User: The target is a putative ABC-type ATPase from Bacteroidota.

Target sequence: MSQPNLYVIAGPNGSGKSTFSRSLTLLDKVIDPDVELNLRRLQFPDISSANLLEAMNDNWFPNMVHEAIEKRKDFAFETNFRSASLMEVVKQFEEAGYLTHLFFIGLPSLQLSIKRVMLRVSKGGHDVDNADIEINYKASLENLEKYGASFDRTWLLHSSEYGKQLTLPYMVCKAEKGQLLKEQIHIPKWAEHFVRTLDRTRLEIEQKQSLSKRRGRRL

Starting minibinder sequence: MTIEELKKELKTLKEKRDFVVDFYLKNKDKLSDEEVARVYSILRWLKFLISMVEDFIEEKERQER

Predicted starting complex, target first:
């Protein structure tokens, strides 16, 4: 029986999480809490967004997690990675025997995050306060540093502009169980420390294995 | 997804990559700098998708052994 998969698609506002999710024909439905909140705002216009979000966090999302785990179905969702409480969800899936994947899509600057949200709003998309954009930008990178190596698979992607146009994200590196497997020659600044951490962990494990073999383990 | 579904997706992605490469080689002298950058962006995206699908196939083959 194949192991079920958890896919977490993370990054600051405007990083292209939804574009990434729609490009993955392999995944069933990727859950987007921002889309669900917007649907609930339309359905319940007299209820505050804060109360709708609380109900989603307390009932809707935990129920979806429970159902997926009970049925051993693959599960995928988008997050700004704003809160460490995400790792409680990841732990639930891990304890249920899921293979955990992080796809983190970074941006080179807060200014680009703000610019992309403003452009999206100008085209009729969902608005986000600049204060929330700043919190999400900083927190996503901090939580990547703290928790990004805890996933079974980690994929870093970089999203930026070329001239006037937004580019598709590209892979910066991939890792397995916190160990760097592959990286680009040119690592964007926001990713440098995290990639170095993944590489240090790989080298330490390889050195430990080499020393163990050299000491003549019996068998 | 099954290994067979993943292999079918991998074939499709590689065919798309090969098409874009062929288009670029045949037309590069006619492309603007912006168009060339877009071609490279598409190729980097396809390279990522191919790598991801290859990883999923390897994991499933490991589990079935």
């Amino acid at each position: 029986m194949s192991q079920p998969n958890l896919y977490v698609i993370a990054g600051p506002n405007g990083s292209g999480k939804s574009t990434f999710s729609r490009s993955l024909t392999l995944l069933d439905k990727v859950i987007d809490p921002d889309v669900e909140l917007n649907l609930r705002r339309l359905q319940f216009p007299d209820i505050s967004s804060a109360n709708l979000l609380e109900a989603m966090n307390d009932n809707w999302f935990p129920n979806m997690v429970h159902e997926a785990i009970e049925k051993r179905k693959d599960f995928a969702f988008e997050t700004n990675f704003r809160s460490a409480s995400l790792m409680e969800v990841v732990k639930q899936f891990e304890e249920a025997g899921y293979l955990t994947h992080l796809f983190f899509i970074g941006l080179p600057s807060l200014q680009l995050s703000i610019k992309r949200v403003m452009l999206r709003v100008s085209k009729g998309g969902h608005d986000v306060d600049n204060a929330d954009i700043e919190i999400n930008y900083k927190a996503s990178l901090e939580n990547l540093e703290k928790y990004g190596a805890s996933f079974d698979r980690t994929w870093l992607l970089h999203s930026s502009e070329y001239g006037k146009q937004l580019t598709l994200p590209y892979m910066v590196c991939k890792a397995e169980k916190g160990q760097l497997l592959k990286e680009q020659i040119h690592i964007p600044k926001w990713a440098e420390h995290f990639v170095r951490t993944l590489d240090r962990t790989r080298l330490e494990i390889e050195q430990k294995q080499s020393l163990s073999k050299r000491r003549g383990r019996r068998l | 997804m099954t290994i067979e579904e993943l292999k079918k997706e991998l074939k499709t992605l590689k065919e798309k990559r090969d098409f874009v490469v062929d288009f670029y080689l045949k037309n590069k002298d006619k492309l603007s700098d912006e168009e060339v950058a877009r071609v490279y962006s598409i190729l980097r995206w396809l390279k990522f998708l191919i790598s991801m699908v290859e990883d999923f196939i390897e994991e499933k083959e490991r589990q079935e052994r």

Every structure and binding outcome here is computed, and none has been measured.

Does the A37S+R38A mutant show enhanced predicted affinity over the starting design?

Reply: No, it is predicted to be comparable. Both mutations sit in the binder's second helix. Ser37 touches the target's Tyr162 just as Ala37 does, while Ala38 gives up the hydrogen bond from Arg38 to the target's Gln165. That bond to a loop seems dispensable. The starting design remains the parent, the best so far.

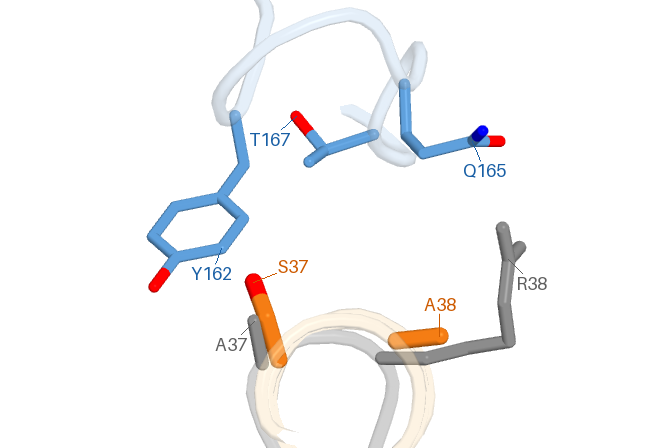
A37S+R38A near the target's Tyr162, Gln165 and Thr167, with old side chains in gray, new ones in orange and target residues in blue. Throughout, dashed lines are the polar contacts of just the one model drawn; the text goes by what most predictions agree on, which may be fewer bonds.

User: Does W45Y+S51D make this a better binder in the predictions?

Reply: Yes, it does. Tyr45 keeps the tryptophan's contacts with the target's Phe20, Ser23, Leu168 and Pro169, and adds a hydrogen bond to Ser23. Asp51 trades the serine's hydrogen bond to the target's Lys174 for a salt bridge with Lys182, and the binder's Leu49 now meets the target's Leu24. A ring with a hydroxyl and an acid near lysines both make chemical sense, though their effects can't be separated. This mutant becomes the parent.

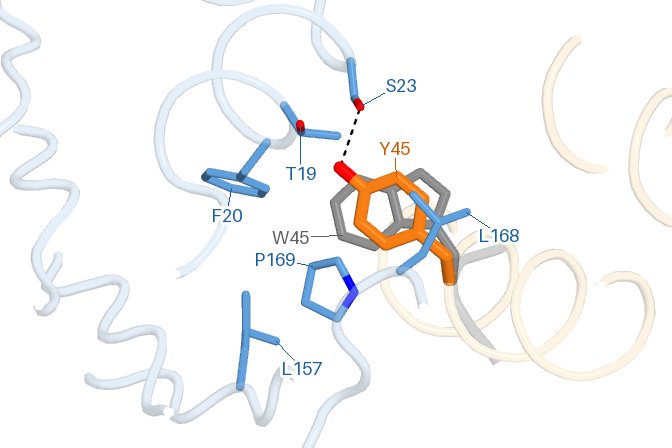
W45Y with the target's Phe20, Ser23, Leu168 and Pro169.

User: If I introduce I42F+R44W, what happens to predicted binding?

Reply: It decreases. Phe42 lies against the target's Leu168, as Ile42 does. Arg44 rests on the target's Tyr170, but Trp44 loses that contact and only grazes Gln184. The lost contact may be the cost, and a new hydrogen bond from the binder's Glu34 to the target's Gln165 doesn't make up for it.

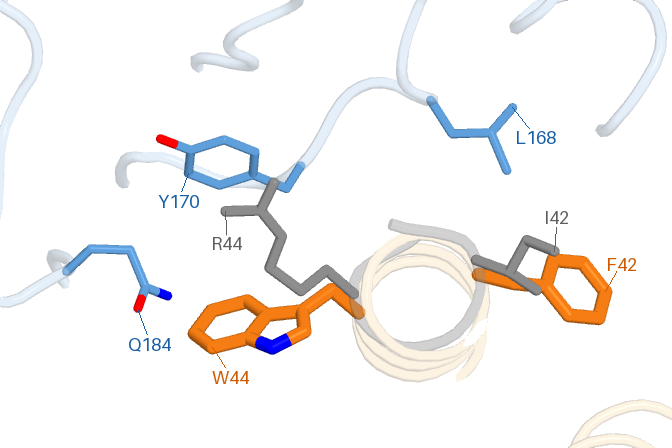
I42F+R44W beside the target's Leu168, Tyr170 and Gln184.

User: I only have budget for mutants predicted to improve binding. Does F48Y+L49A qualify?

Reply: It doesn't; predicted binding drops sharply, and the binder can no longer be placed reliably. In the parent, Phe48 nestles among the target's Phe20, Phe103, Trp155, Leu157 and Met171, with Leu49 against Leu24. Burying a hydroxyl in that greasy patch could be costly, as could shortening the leucine, and either or both may be responsible.

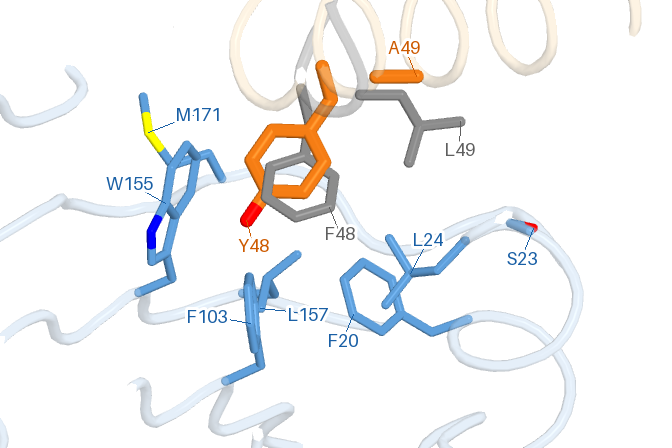
F48Y+L49A among the target's Phe20, Leu24, Phe103, Trp155, Leu157 and Met171.

User: Is the I42T+K47R version expected to be a better binder than the parent?

Reply: No, they're on par in the predictions. The smaller Thr42 only brushes the target's Leu168, where Ile42 makes fuller contact. Lys47 sits near the target's like-charged Lys182, whereas Arg47 has no consistent partner. Either neither change matters much or a little lost packing offsets a little relieved repulsion. The parent stays.

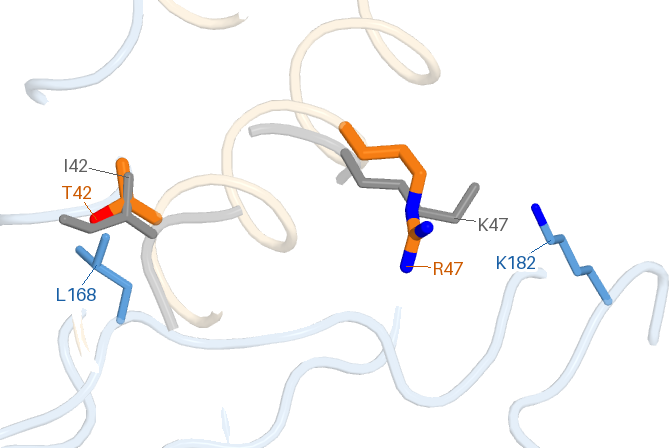
I42T+K47R with the target's Leu168 and Lys182.

User: Does I42F+M52H show enhanced predicted affinity over the parent?

Reply: No, predicted affinity is greatly diminished, with no dependable bound arrangement. The parent's Ile42 touches the target's Leu168, and its Met52 fits among the target's Phe20, Leu24, Phe103 and Trp155. The earlier mutant carrying Phe42 still docks, so suspicion falls on histidine, a rigid polar ring in a hydrophobic pocket.

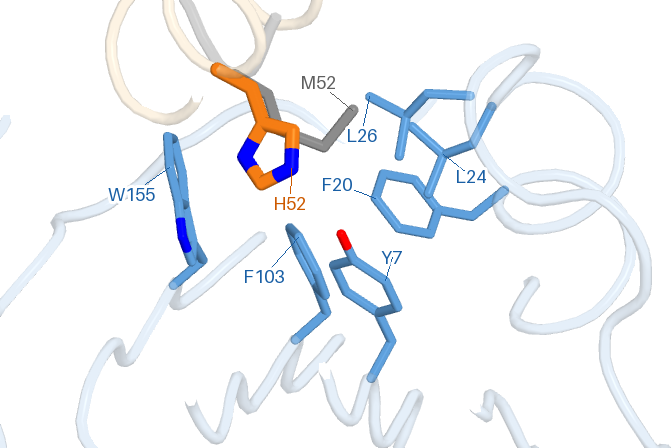
M52H amid the target's Phe20, Leu24, Phe103 and Trp155.

User: Does S41T+E59A make the modelled binder any better?

Reply: No, it is predicted to be worse. Thr41 touches the target's Leu168 but lacks the serine's hydrogen bond to that residue's backbone. Ala59 loses the glutamate's salt bridge to the target's Arg153 and its contact with Leu99. The binder's Ala37 and Phe48 also lose touch with the target's Tyr162 and Phe103, respectively, though its Ile42 reaches Leu166. Either lost polar interaction could explain the decline.

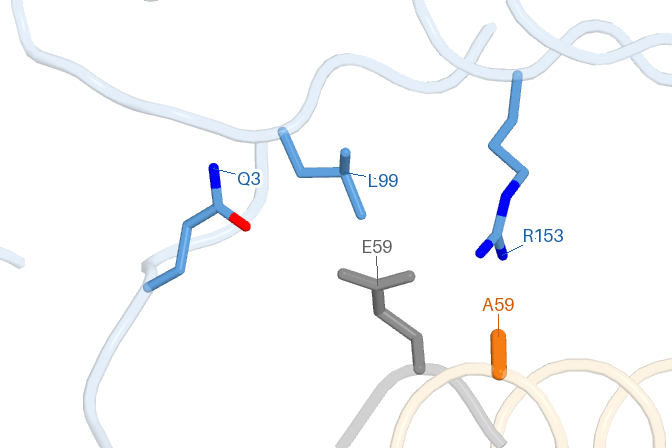
E59A near the target's Gln3, Leu99 and Arg153.

User: Suppose I introduce R44E+E59R. What happens to predicted binding?

Reply: It decreases. Glu44 finds no lasting partner in place of the arginine's contact with the target's Tyr170. Arg59 still touches the target's Leu99 and forms a salt bridge with Glu176, but it puts a positive charge beside Arg153, where Glu59 supplies a negative one. The binder's Asp55 pairs with Arg153, while its Gln63 loses a hydrogen bond to the target's Gln3 backbone. Both mutants lacking Glu59 fare worse, which suggests an acid suits this spot, although each carries another mutation.

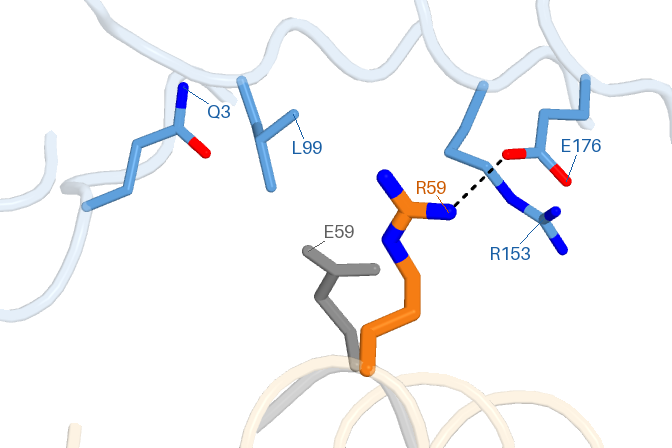
E59R with the target's Leu99, Arg153 and Glu176.

User: Does M52Q qualify as a predicted improvement?

Reply: It doesn't; predicted binding falls steeply, and no trustworthy complex emerges. Glutamine is about as long as methionine, so the likely trouble is polarity. The target's Phe20, Leu24, Phe103 and Trp155 suit a nonpolar chain and offer an amide little in return for shedding its water. This lone mutation shows how sensitive position 52 is.

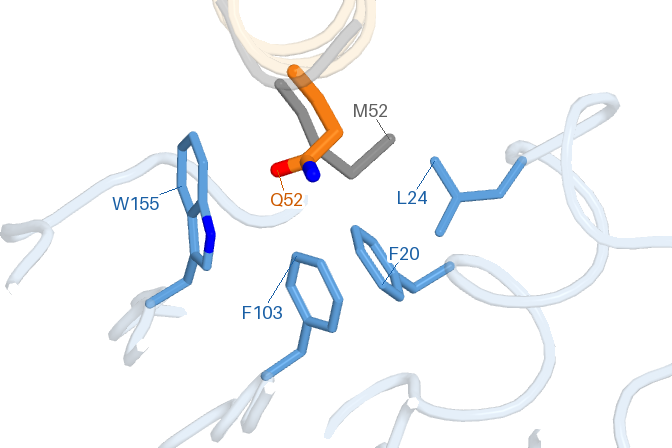
M52Q surrounded by the target's Phe20, Leu24, Phe103 and Trp155.

User: Is the Y45I version predicted to bind better than the parent?

Reply: No, it's a far poorer binder in the predictions, without a well-defined position on the target. Tyr45 spans the target's Phe20, Ser23, Leu168 and Pro169 and hydrogen-bonds to Ser23. Tryptophan docks here without that bond, so isoleucine probably lacks the reach and flat surface of a large aromatic ring.

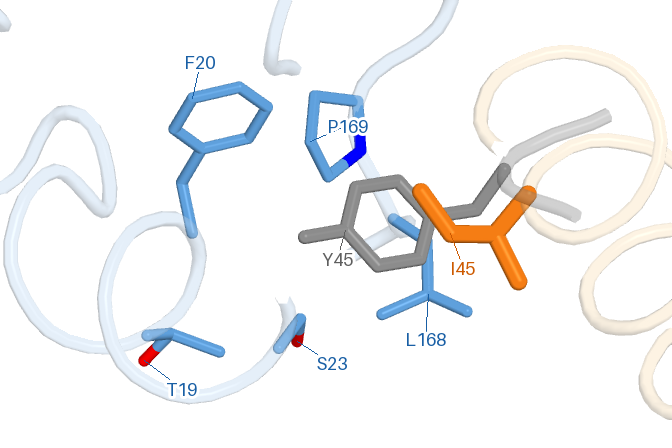
Y45I beside the target's Phe20, Ser23, Leu168 and Pro169.

User: Does R44F show enhanced computed affinity over the parent?

Reply: No, computed affinity is diminished. Phe44 doesn't take over the arginine's place against the target's Tyr170, and the binder's Leu49 loses contact with the target's Leu24. As with tryptophan, a ring here fails to pair with the tyrosine. Arginine's long, flexible chain and flat charged tip may lie against it more easily.

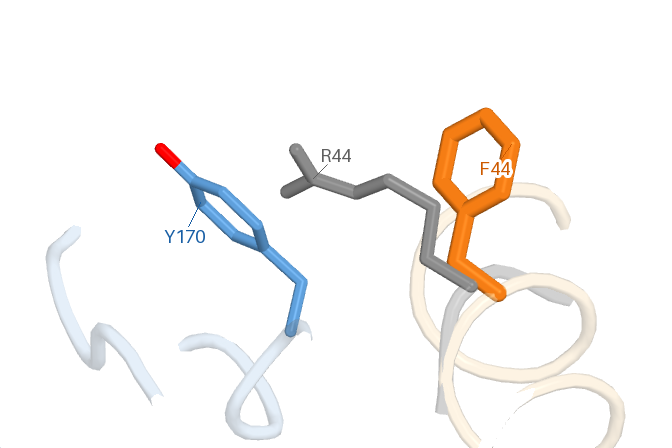
R44F next to the target's Tyr170.

User: Does A37F+I42T make this a better binder, going by the predictions?

Reply: Yes, it does. Phe37 keeps the alanine's contact with the target's Tyr162 and extends to Thr167, while Thr42 eases away from Leu168. The binder's Glu9 gains a hydrogen bond to the target's Thr25 backbone, and its Arg38 meets Gln165, although its Phe48 slips from Phe103. I42T brings no gain alongside K47R, so the larger ring at 37 is the likelier cause, but it isn't tested alone. Both mutations go into the new parent.

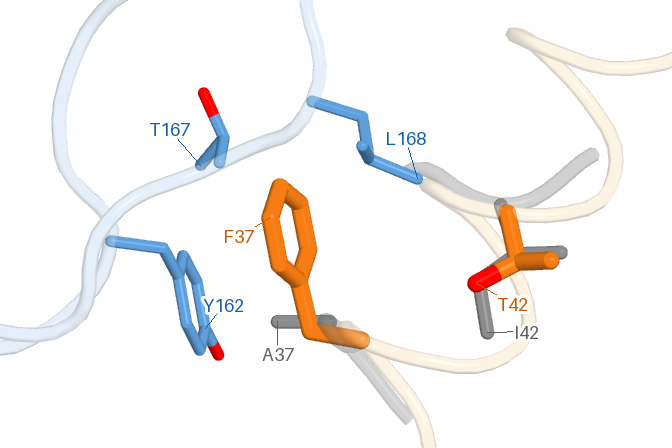
A37F+I42T with the target's Tyr162, Thr167 and Leu168.

User: What happens to predicted binding if I introduce R44E+M52F?

Reply: It decreases a great deal. Glu44 leaves the target's Tyr170 and hydrogen-bonds to Gln184. Phe52 keeps the methionine's contacts with the target's Leu24, Phe103 and Trp155 and reaches Tyr7 and Leu26, but loses Phe20. The binder's Glu9, Arg38 and Leu49 lose contacts too, while its Phe48 and Asp51 gain some. The stiff ring may unsettle the fit, but losing Arg44 could also contribute.

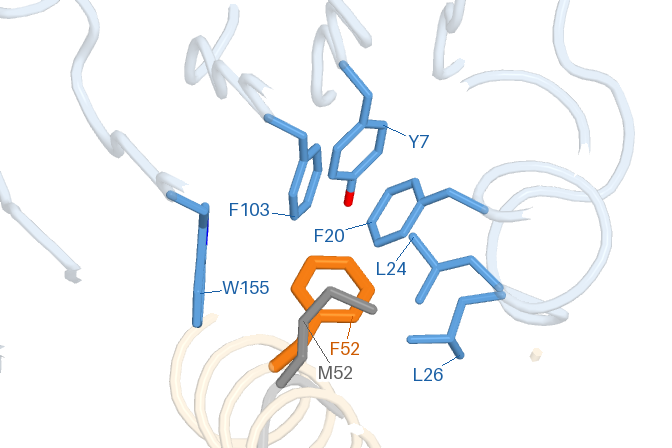
M52F among the target's Tyr7, Phe20, Leu24, Leu26, Phe103 and Trp155.

User: With a budget only for predicted gains, does F56Y qualify?

Reply: It doesn't; predicted binding goes down. Phe56 sits against the target's Tyr7 and Leu26, whereas Tyr56 loses Leu26 and only skims Tyr7. The added hydroxyl makes no hydrogen bond to the target, and the longer side chain may not fit the space.

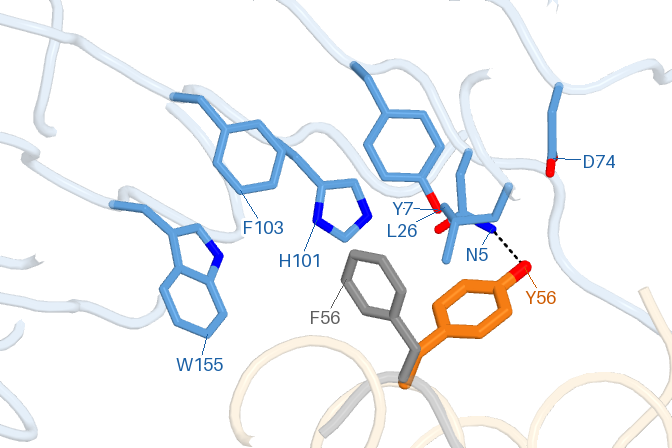
F56Y near the target's Tyr7, Leu26 and His101.

User: Is the L13W+R44L version a better predicted binder than the parent?

Reply: No, it's predicted to be much poorer. In the binder's first helix, Leu13 lightly touches the target's Ser23 and Leu24, and Trp13 just grazes Ser23. Leu44 keeps the contact with the target's Tyr170. Elsewhere, the binder's Glu9 loses its bond to the Thr25 backbone, Leu49 leaves Leu24 and Met52 leaves Phe20, though Phe48 and Asp51 gain contacts. A bulky tryptophan might disturb that side of the interface, but the contacts don't settle which mutation is responsible.

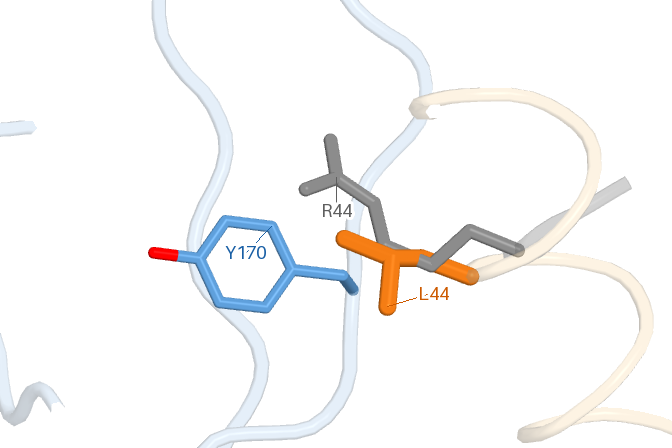
R44L beside the target's Tyr170.

User: Does F56H show enhanced predicted affinity over the parent?

Reply: Yes, predicted affinity is enhanced. His56 stays against the target's Tyr7 and adds a hydrogen bond to it. It gives up the target's Leu26, which the binder's Met52 now reaches, and Phe48 regains the target's Phe103, while Arg38 loses some contact with Gln165. Given the tyrosine result, this site seems to favor a compact ring with a well-placed polar atom. This mutant becomes the parent.

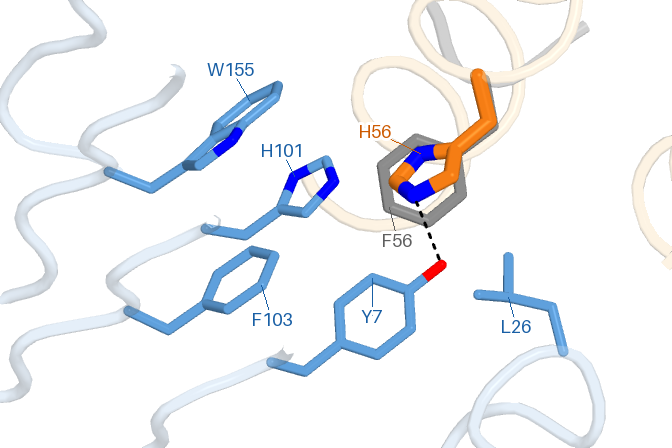
F56H with the target's Tyr7, Leu26 and His101.

User: Does M52R make the modelled binder better?

Reply: No, it is predicted to be far worse, and its placement becomes uncertain. Met52 is enclosed by the target's Phe20, Leu24, Leu26, Phe103 and Trp155, where arginine would presumably bury an unpaired charge. That fits the results with histidine and glutamine.

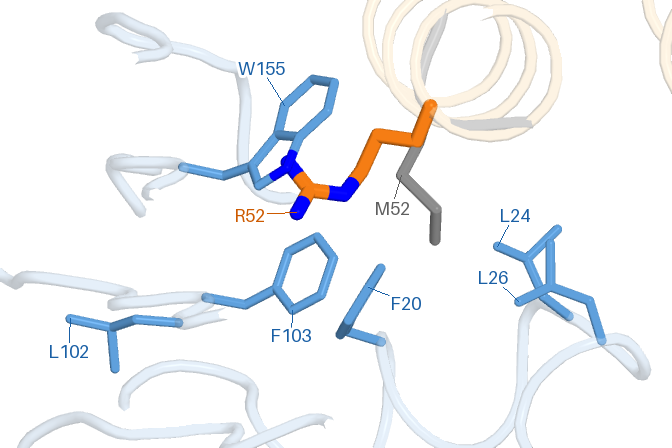
M52R, laid onto the parent's pose, among the target's Phe20, Leu24, Leu26, Phe103 and Trp155.

User: Which design is best overall, and what does this target want from a binder?

Reply: The best carries A37F+I42T+W45Y+S51D+F56H. It is predicted to bind far better than the starting design, with a confidently modelled interface.

Final sequence: MTIEELKKELKTLKEKRDFVVDFYLKNKDKLSDEEVFRVYSTLRYLKFLIDMVEDHIEEKERQER

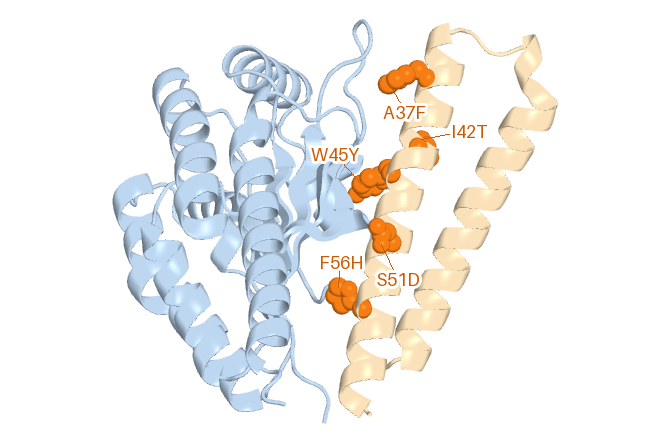
The whole final complex, with the target in pale blue, the binder in pale orange and side chains that differ from the start as orange spheres.

The predictions favor a hydrophobic center on the binder's second helix: a large aromatic at 45, with tyrosine able to bond to the target's Ser23, phenylalanine at 48 and leucine at 49, and flexible, nonpolar methionine at 52. Together these cover the target's Phe20, Leu24, Phe103 and Trp155.

Around that center, they favor histidine at 56 for the target's Tyr7 and arginine at 44 for Tyr170. Support from paired mutations is less direct for phenylalanine at 37 against the target's Tyr162 and Thr167, serine at 41 for the Leu168 backbone, and glutamate at 59 for Arg153. The same goes for aspartate at 51, which pairs with the target's Lys174 in the final model and Lys182 in some others. Binder positions 38, 42 and 47 appear more forgiving.

The predictions disfavor polar or charged side chains at 52, isoleucine at 45, aromatics at 44 and tyrosine at 56. Less certainly, they argue against phenylalanine at 52, tyrosine at 48, alanine at 49, tryptophan at 13 and removing the acid at 59.